# Nanobody variants against a Paenibacillus LytTR-type protein

The target is an HTH LytTR-type domain-containing protein from Paenibacillus.

Target sequence: MDQIIVLRREGKKIHDEAEWLDVDEVNFCTRERIGREYKVVIHTDKGEYIYSNSNDAFFALMGQRNGMIMTDKGMLGNIYKMESVDYEDGKVYFNEEENEYITISTPKKNIVKEYIAKLLKK

Starting nanobody, numbered sequentially along the chain: EVQLVESGGGLVQPGGSLTLSCAASGFTSRIGYMAWYRQAPGKKRELVAGIDIRGNTSYMDSVKGRFTISRDNAKNSVYLQMNSLRAEDTAVYYCAASVKLVPDNAYWGQGTLVTVSS

Predicted structure:
Amino acid sequence: MDQIIVLRREGKKIHDEAEWLDVDEVNFCTRERIGREYKVVIHTDKGEYIYSNSNDAFFALMGQRNGMIMTDKGMLGNIYKMESVDYEDGKVYFNEEENEYITISTPKKNIVKEYIAKLLKK
Amino acid sequence: EVQLVESGGGLVQPGGSLTLSCAASGFTSRIGYMAWYRQAPGKKRELVAGIDIRGNTSYMDSVKGRFTISRDNAKNSVYLQMNSLRAEDTAVYYCAASVKLVPDNAYWGQGTLVTVSS
């Protein structure tokens, strides 16, 4: 899967027109309550997008890609986009300002560390 | 222009010590990850030690307890203290740096030779 269908989001506005998003542009994903549903929010350097289909299908498909890792419930990170990891506070940062991040659950801390270590050895 | 300049290599006897240094210049963003790799003749390059901007470190198994990586974020510099050197540590040591934690577009230095021989 190289592209996914998404809706652009600006602040609280979700645009009506569907767009194709290259999966390689994804920095990380979170889950937010939007209206009565939880929606996947996809974060990229170009902004935010909402996944247009099932959350479970999204995480299942994205989990098949090399470098995609679930760090916490509803939080998926692209390991090649990570800039720093705070293992003590359980956060992965995606920018220098440290205002774009996802959390790491305690059971996942060693998994993230070991995955990074494995990739650095190559 | 990004540049990484290694120094501190040389000839040392087994059991000896060396400190390698690498100064990075020209980065416009903070350097998320710095590392030392080494390559002996006829062998593939291997990660020796790495350190991220928060001070998280990793070491290859054969150097644990003997080598210590550290960094000075104010100087954009990384250091490798190598103690209890062995003949198998003989290699060209390369500094690597990247903005991302897992470098797919890492910057590399020119290398500095470490020879451990009696």
């Amino acid at each position: 899967m190289d592209q996914i269908i998404v809706l652009r989001r600006e602040g609280k506005k979700i645009h009506d027109e569907a767009e194709w998003l290259d999966v390689d542009e994804v920095n990380f994903c979170t889950r937010e309550r939007i209206g009565r549903e939880y929606k996947v929010v996809i974060h990229t350097d170009k902004g935010e997008y909402i996944y247009s289909n099932s959350n479970d299908a999204f995480f299942a498909l994205m989990g098949q890609r090399n470098g995609m890792i679930m760090t916490d419930k509803g939080m998926l990170g692209n390991i090649y986009k990570m800039e720093s990891v705070d293992y003590e506070d359980g956060k992965v940062y995606f920018n220098e300002e440290e205002n774009e991040y996802i959390t790491i659950s305690t059971p996942k801390k060693n998994i993230v560390k070991e995955y990074i270590a494995k990739l650095l050895k190559k | 222009e990004v540049q990484l300049v290694e120094s501190g290599g040389g000839l040392v006897q087994p059991g000896g010590s060396l400190t390698l240094s690498c100064a990075a210049s020209g980065f416009t963003s903070r350097i998320g990850y710095m590392a030392w790799y080494r390559q002996a003749p006829g062998k593939k390059r291997e990660l020796v030690a790495g350190i991220d901007i928060r001070g998280n470190t990793s070491y290859m198994d054969s150097v644990k307890g003997r080598f210590t990586i550290s960094r000075d974020n104010a100087k954009n510099s990384v250091y490798l203290q190598m103690n209890s050197l062995r003949a198998e540590d003989t290699a060209v040591y390369y500094c690597a740096a990247s903005v991302k934690l897992v470098p797919d577009n890492a910057y590399w230095g020119q290398g500095t030779l470490v020879t451990v021989s009696s």

All structures and binding outcomes here come from computation, and none has been measured.

## 1. Lys100→Gly and Pro103→Leu

What happens when the binder's CDR3 loop takes Lys100→Gly and Pro103→Leu? Lys100 rests against target Lys81 and forms a salt bridge with Glu83, while Pro103 only grazes target Leu120.

The design ranks about level with the start, which remains the running best. Gly100 loses the salt bridge, but Leu103 settles against target Leu120 and binder Asp104 meets target Tyr80. The loss and the gains may cancel.

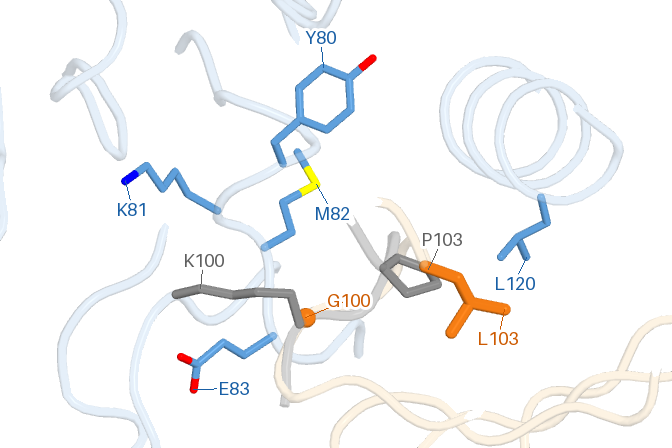
Lys100→Gly and Pro103→Leu, with old side chains in gray, new ones in orange, and target Tyr80, Lys81, Glu83 and Leu120 in blue. Throughout, dashed lines are the polar contacts of just the one model drawn; the description keeps to bonds found in a majority of the models.

## 2. Arg54→Lys

Does Arg54→Lys in CDR2 matter? The arginine lies against target Asp86 and Tyr93 and forms salt bridges with Asp86 and Glu98.

Predicted binding hardly changes, and Arg54 stays. Lysine keeps target Glu98 and Tyr93, gives up Asp86 and touches Ser84. Either positive side chain seems to suit this acidic patch.

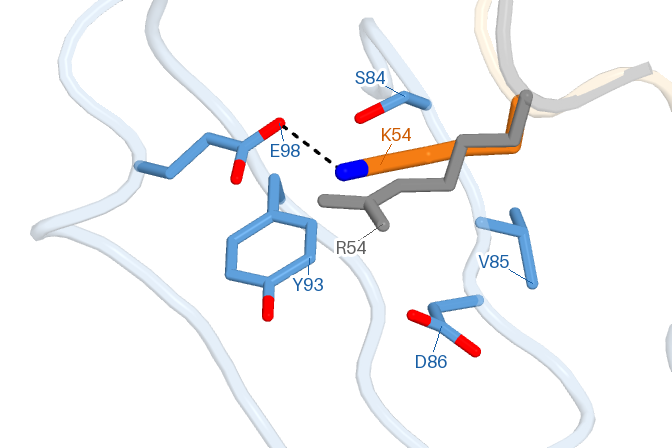
Arg54→Lys beside target Ser84, Asp86, Tyr93 and Glu98.

## 3. Arg30→Tyr

How does Arg30→Tyr in CDR1 fare? Arg30 hydrogen-bonds to target Ser84 and lies along Glu96 and Glu98, forming a salt bridge with the latter.

This design ranks lower and is set aside. Its placement on the target is too uncertain to describe new contacts. A likely cost is the positive charge, which tyrosine cannot offer the two glutamates.

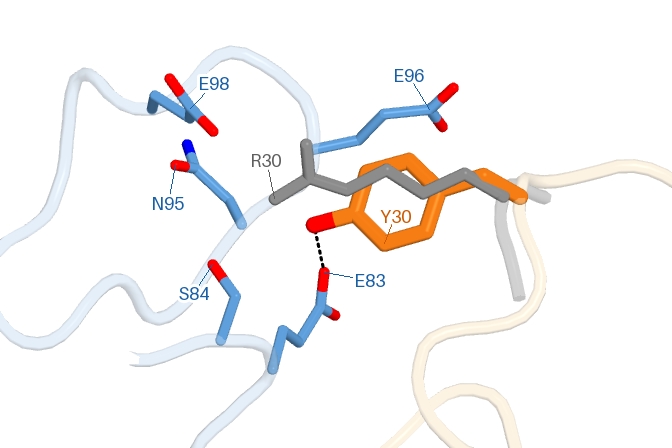
Arg30→Tyr with target Ser84, Glu96 and Glu98.

## 4. Ser58→Tyr and Pro103→Leu

What comes of pairing Ser58→Tyr in CDR2 with Pro103→Leu in CDR3? Ser58 has no consistent contact with the target, and Pro103 just reaches target Leu120.

The design is predicted to bind more tightly and becomes the running best, with both substitutions. Tyr58 spreads over Lys113, Ile116, Ala117 and Leu120 on a target helix, while Leu103 only brushes target Leu120. Covering that largely nonpolar surface with a ring is a plausible source of the gain, though Tyr58 is not tested alone.

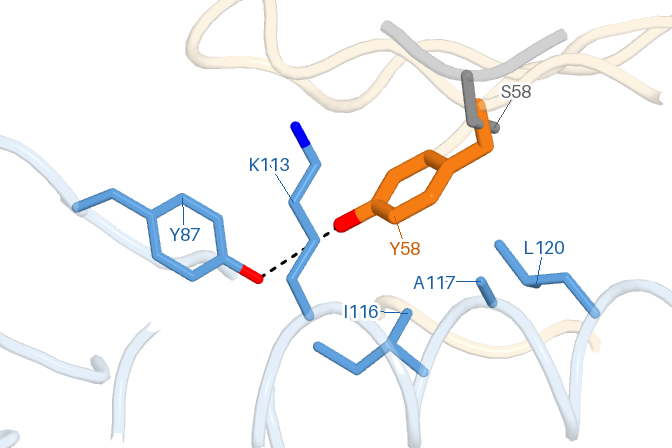
Ser58→Tyr with target Lys113, Ile116, Ala117 and Leu120.

## 5. Tyr59→Arg

What does Tyr59→Arg do, one position further along CDR2? Tyr59 makes only glancing contact with target Lys121.

The ranking is essentially unchanged, so Tyr59 remains. Arginine finds no lasting partner on the target, which suggests that this position contributes little to the interface.

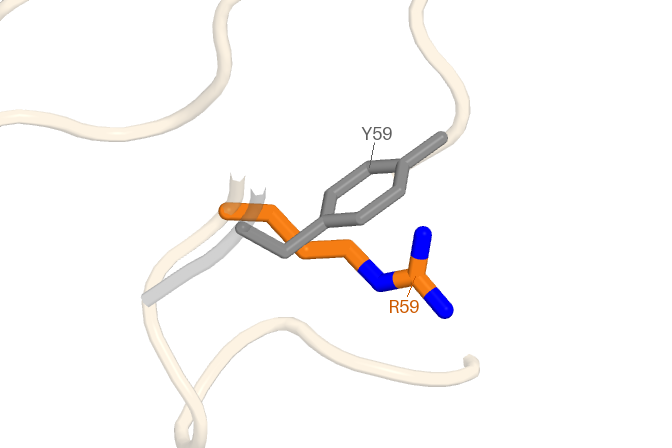
Tyr59→Arg, with no target residue near enough to draw.

## 6. Arg54→Lys

How does Arg54→Lys behave with Tyr58 and Leu103 in the binder? Arg54 still touches target Tyr93 and pairs with Asp86 and Glu98.

The design ranks alongside the running best and is not carried forward. Lys54 bridges to target Glu98 and contacts Ser84, Val85 and Tyr93. Again, the Asp86 salt bridge appears dispensable when lysine supplies these contacts.

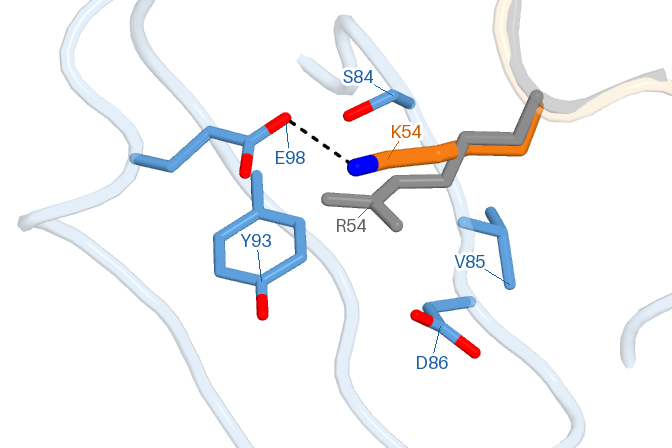
Arg54→Lys among target Ser84, Val85, Asp86, Tyr93 and Glu98.

## 7. Thr57→Val and Leu101→Thr

What follows from Thr57→Val in CDR2 together with Leu101→Thr in CDR3? Thr57 skims target Lys113. In the running best, Leu101 sits against target Met82 and Ile116, and its backbone hydrogen-bonds to that of Met82.

The pair is predicted to weaken binding and is dropped. Val57 remains peripheral. Thr101 keeps both interactions with target Met82 but no longer reaches Ile116. Elsewhere, binder Asp104 gains target Tyr80, and binder Arg30 loses its hydrogen bond to target Ser84. The shorter, more polar residue at 101 is the likelier cause, although the two substitutions are not separated.

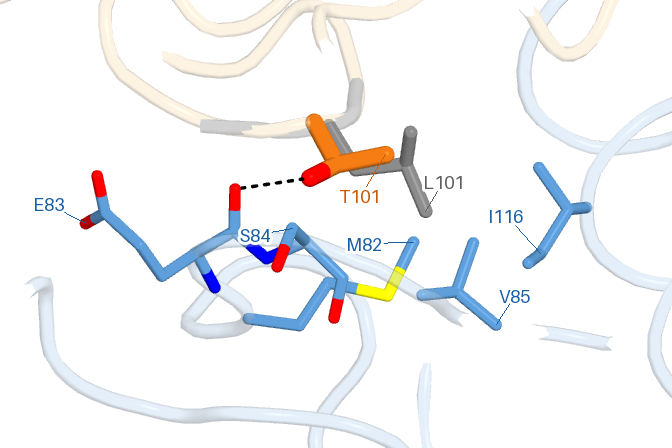
Leu101→Thr with target Met82, Glu83, Val85 and Ile116.

## 8. Gly32→Ala

What difference does one methyl group make, with Gly32→Ala in CDR1? Gly32 scarcely contacts target Glu83.

The design ranks higher, and Ala32 joins the running best. Alanine fits against target Glu83, and binder Leu101 gains target Val85. Binder Tyr58 trades target Lys113, Ile116 and Leu120 for contact and a hydrogen bond with Lys121. The methyl may fill a small gap or steady the loop, since alanine is less flexible than glycine.

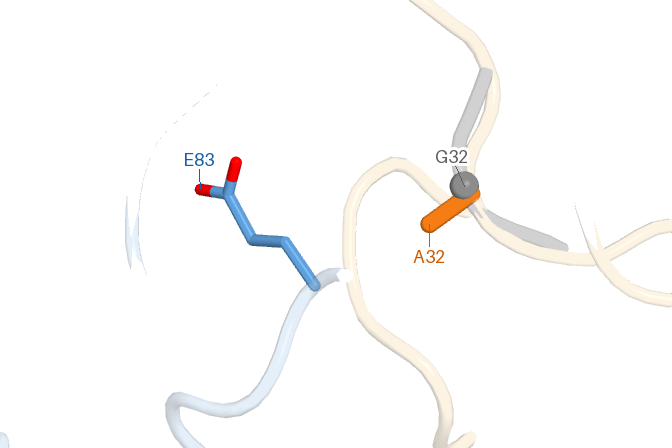
Gly32→Ala next to target Glu83.

## 9. Lys100→Gly and Val102→Ile

How does CDR3 respond to Lys100→Gly with Val102→Ile? Lys100 touches target Lys81 and pairs with Glu83, while Val102 rests on target Tyr80 and Leu119.

This design is far inferior by the score, and neither substitution is kept. Ile102 adds target Ile79, but Gly100 merely grazes target Met82, and binder Leu101 loses target Val85. Losing the salt bridge and loosening the loop could explain the drop. In design 1, the newly added Leu103 may have offset such a cost.

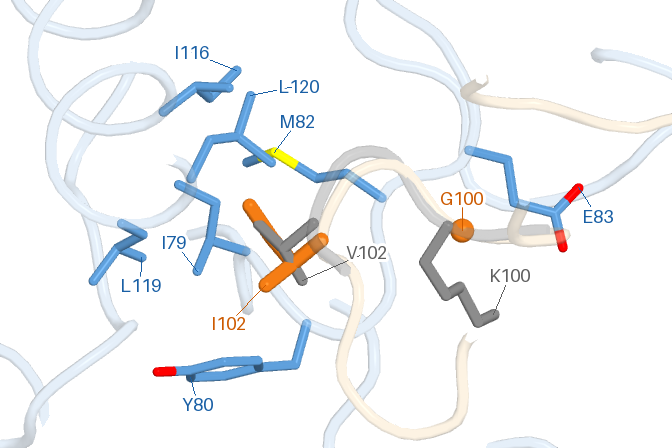
Lys100→Gly and Val102→Ile with target Ile79, Tyr80, Met82, Glu83 and Leu119.

## 10. Leu101→Ser

What is the effect of Leu101→Ser alone? Leu101 now lies along target Met82, Glu83, Ser84 and Val85, with its backbone hydrogen bond to Met82.

The design is predicted to bind much more weakly, so Leu101 stays. No reliable bound arrangement emerges. Together with the threonine variant, this suggests that the site needs a sizeable hydrophobic side chain.

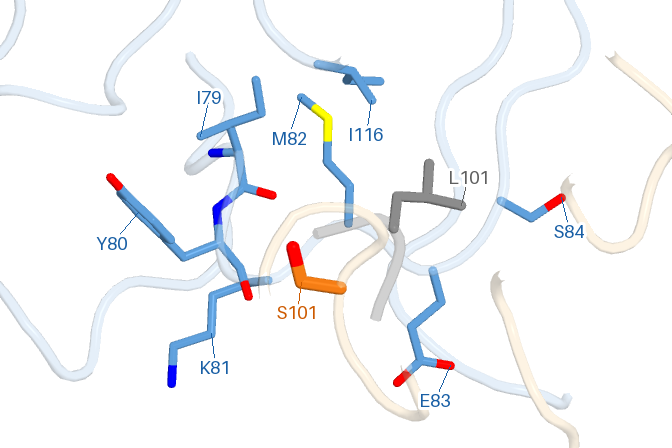
Leu101→Ser laid onto the earlier design's pose, with target Met82, Glu83, Ser84 and Ile116.

## 11. Ala32→Tyr

What happens when Ala32→Tyr puts a ring into CDR1? Ala32 sits against target Glu83.

The design ranks far lower, and alanine is retained. Tyr32 hydrogen-bonds to target Glu83 and touches both it and Ser84. Binder Arg30 loses its close fit against target Glu98, and binder Tyr58 moves from target Lys121 toward Tyr87, Lys113 and Ile116. These contacts alone do not explain so large a fall, but the ring may crowd a space suited to a methyl.

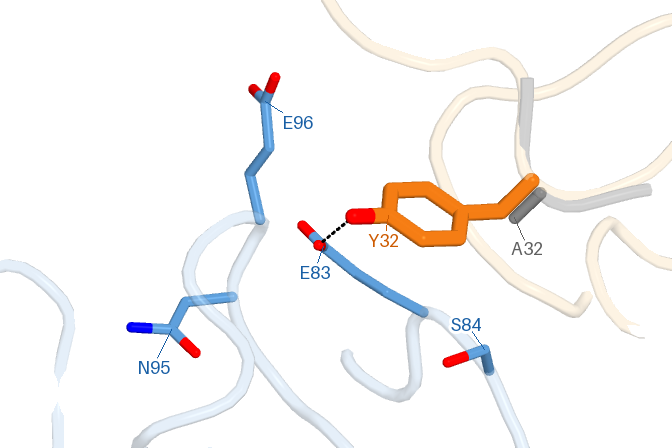
Ala32→Tyr with target Glu83, Ser84, Asn95 and Glu96.

## 12. Asn56→Val and Val99→Arg

How do Asn56→Val in CDR2 and Val99→Arg in CDR3 fare together? Asn56 hydrogen-bonds to the backbone of target Val85 and leans on Tyr87. Val99 just brushes target Glu83.

Predicted binding stays about the same, and the running best is unchanged. Val56 keeps target Tyr87 without the hydrogen bond, and Arg99 forms no salt bridge with target Glu83. Binder Tyr58 leaves target Lys121 for Ile116 and Leu120, while binder Leu103 loses its hold on Leu120. The Asn56 hydrogen bond seems inessential, unless other changes compensate.

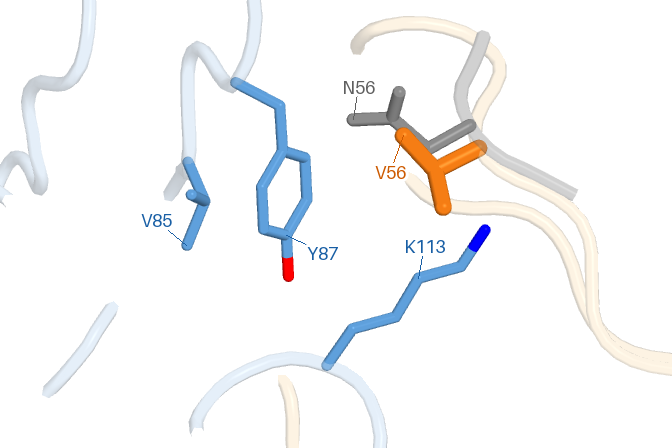
Asn56→Val with target Val85, Tyr87 and Lys113.

## 13. Lys100→Asp

What does reversing a CDR3 charge with Lys100→Asp do? Lys100 lies against target Lys81 and forms the salt bridge to Glu83.

The substitution is predicted to weaken binding greatly and is discarded. The binder cannot be placed with confidence. Aspartate probably faces repulsion from target Glu83, in addition to losing the attraction that glycine also gives up.

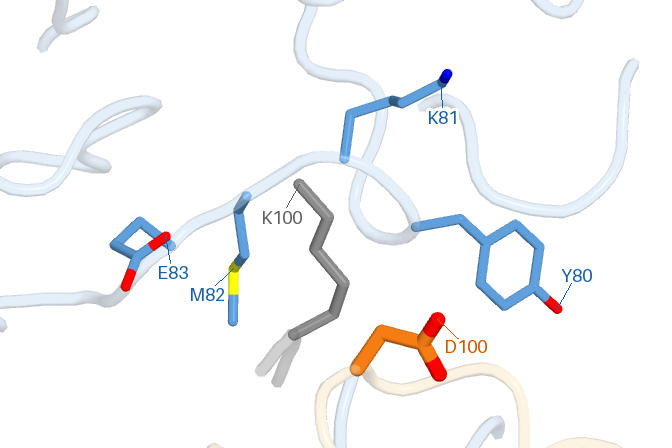
Lys100→Asp with target Tyr80, Lys81, Met82 and Glu83.

## 14. Arg30→Glu

How does a charge reversal play out in CDR1, with Arg30→Glu? Arg30 touches target Glu96 and Glu98 and pairs with the charge of Glu98.

The design ranks far below the running best, which keeps Arg30. Glu30 still touches target Glu96 and makes a backbone hydrogen bond to it, but the salt bridge is gone. Binder Leu101 loses target Val85, and binder Tyr58 shifts from target Lys121 to Lys113, Ile116 and Leu120. As with tyrosine at 30, the result suggests that this acidic loop favors a positive partner.

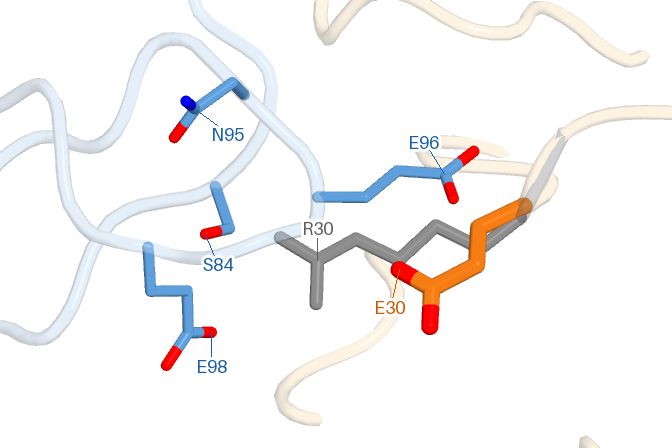
Arg30→Glu with target Ser84, Asn95, Glu96 and Glu98.

## 15. Ile53→Thr

Does Ile53→Thr in CDR2 make a difference? Ile53 has only slight contact with target Ser84.

The two designs rank about equally, and Ile53 stays. Threonine is just as marginal a contact, which may explain the tolerance. Binder Arg30 and Arg54 lose their close fits against target Glu98 and Tyr93, respectively, at no evident cost.

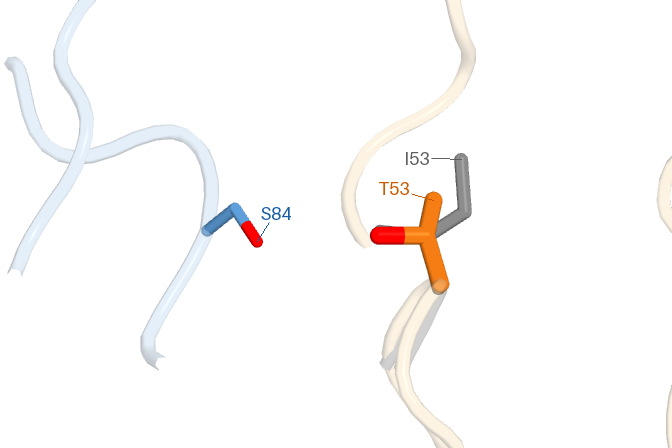
Ile53→Thr near target Ser84.

## 16. Tyr33→Met

What results when Tyr33→Met replaces a CDR1 ring with a flexible chain? Tyr33 rests against target Leu120.

The design is superior by the score and becomes the running best. Met33 contacts the same leucine, perhaps fitting around it more easily. Binder Tyr58 moves from target Lys121 to Lys113, Ile116 and Leu120, but that shift also occurs in design 14, so the contacts do not settle the reason.

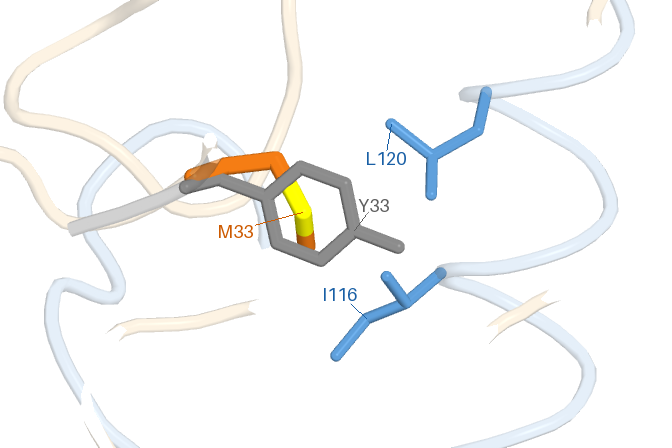
Tyr33→Met with target Ile116 and Leu120.

## 17. Ser29→Asn

What does Ser29→Asn change in CDR1? Ser29 only just reaches target Glu96.

The ranking barely moves, and serine is kept. Asn29 gains a hydrogen bond to target Glu96, but such a bond may yield little when it replaces bonds to water.

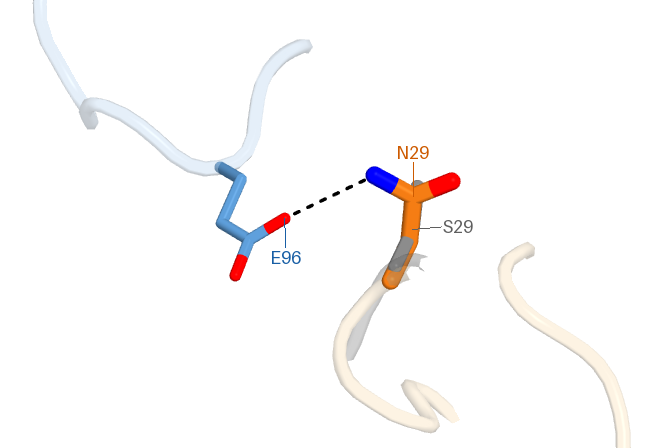
Ser29→Asn beside target Glu96.

## 18. Val102→Ile

How does Val102→Ile fare on its own? In CDR3, Val102 contacts target Tyr80 and Leu119.

The design is predicted to bind about as tightly as the running best, so valine remains. Ile102 adds target Ile79 and Ile116, while binder Leu101 loses target Val85, possibly an even trade. This points toward Gly100 as the main liability in design 9, although the binder now also carries Met33.

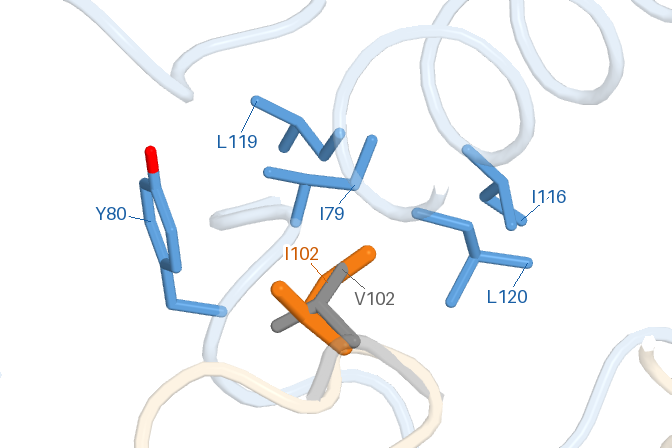
Val102→Ile with target Ile79, Tyr80, Ile116 and Leu119.

## The overall best and what the target favors

Design 16 is the best of the series and ranks far higher than the start. It carries Gly32→Ala, Tyr33→Met, Ser58→Tyr and Pro103→Leu, and its interface is predicted with moderate confidence.

Final sequence: EVQLVESGGGLVQPGGSLTLSCAASGFTSRIAMMAWYRQAPGKKRELVAGIDIRGNTYYMDSVKGRFTISRDNAKNSVYLQMNSLRAEDTAVYYCAASVKLVLDNAYWGQGTLVTVSS

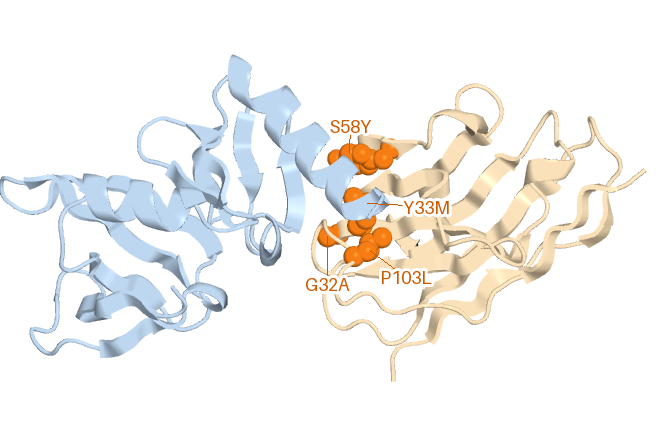
The whole final complex, with the target in pale blue, the binder in pale orange and the side chains that differ from the start as orange spheres.

The predictions favor positive side chains facing the target's acidic residues. Binder Arg30 lies by target Glu96 and Glu98, binder Lys100 pairs with target Glu83, and either arginine or lysine serves at binder position 54.

They also favor nonpolar cover for the target helix around Ile116 and Leu120. The binder supplies Met33, Tyr58, Leu103 and valine or isoleucine at 102, with further contacts from the unvaried framework residues Tyr37 and Leu47. Along target Met82 to Val85, the preferred binder residues are leucine at 101, with its backbone hydrogen bond, and alanine at 32, which outranks both glycine and tyrosine.

The predictions argue against removing or reversing the binder's charge at 30 or 100, placing a small polar residue at 101, or putting a bulky ring at 32. The substitutions tried at 29, 53, 56, 59 and 99 change little, and an added hydrogen bond does not by itself bring tighter predicted binding.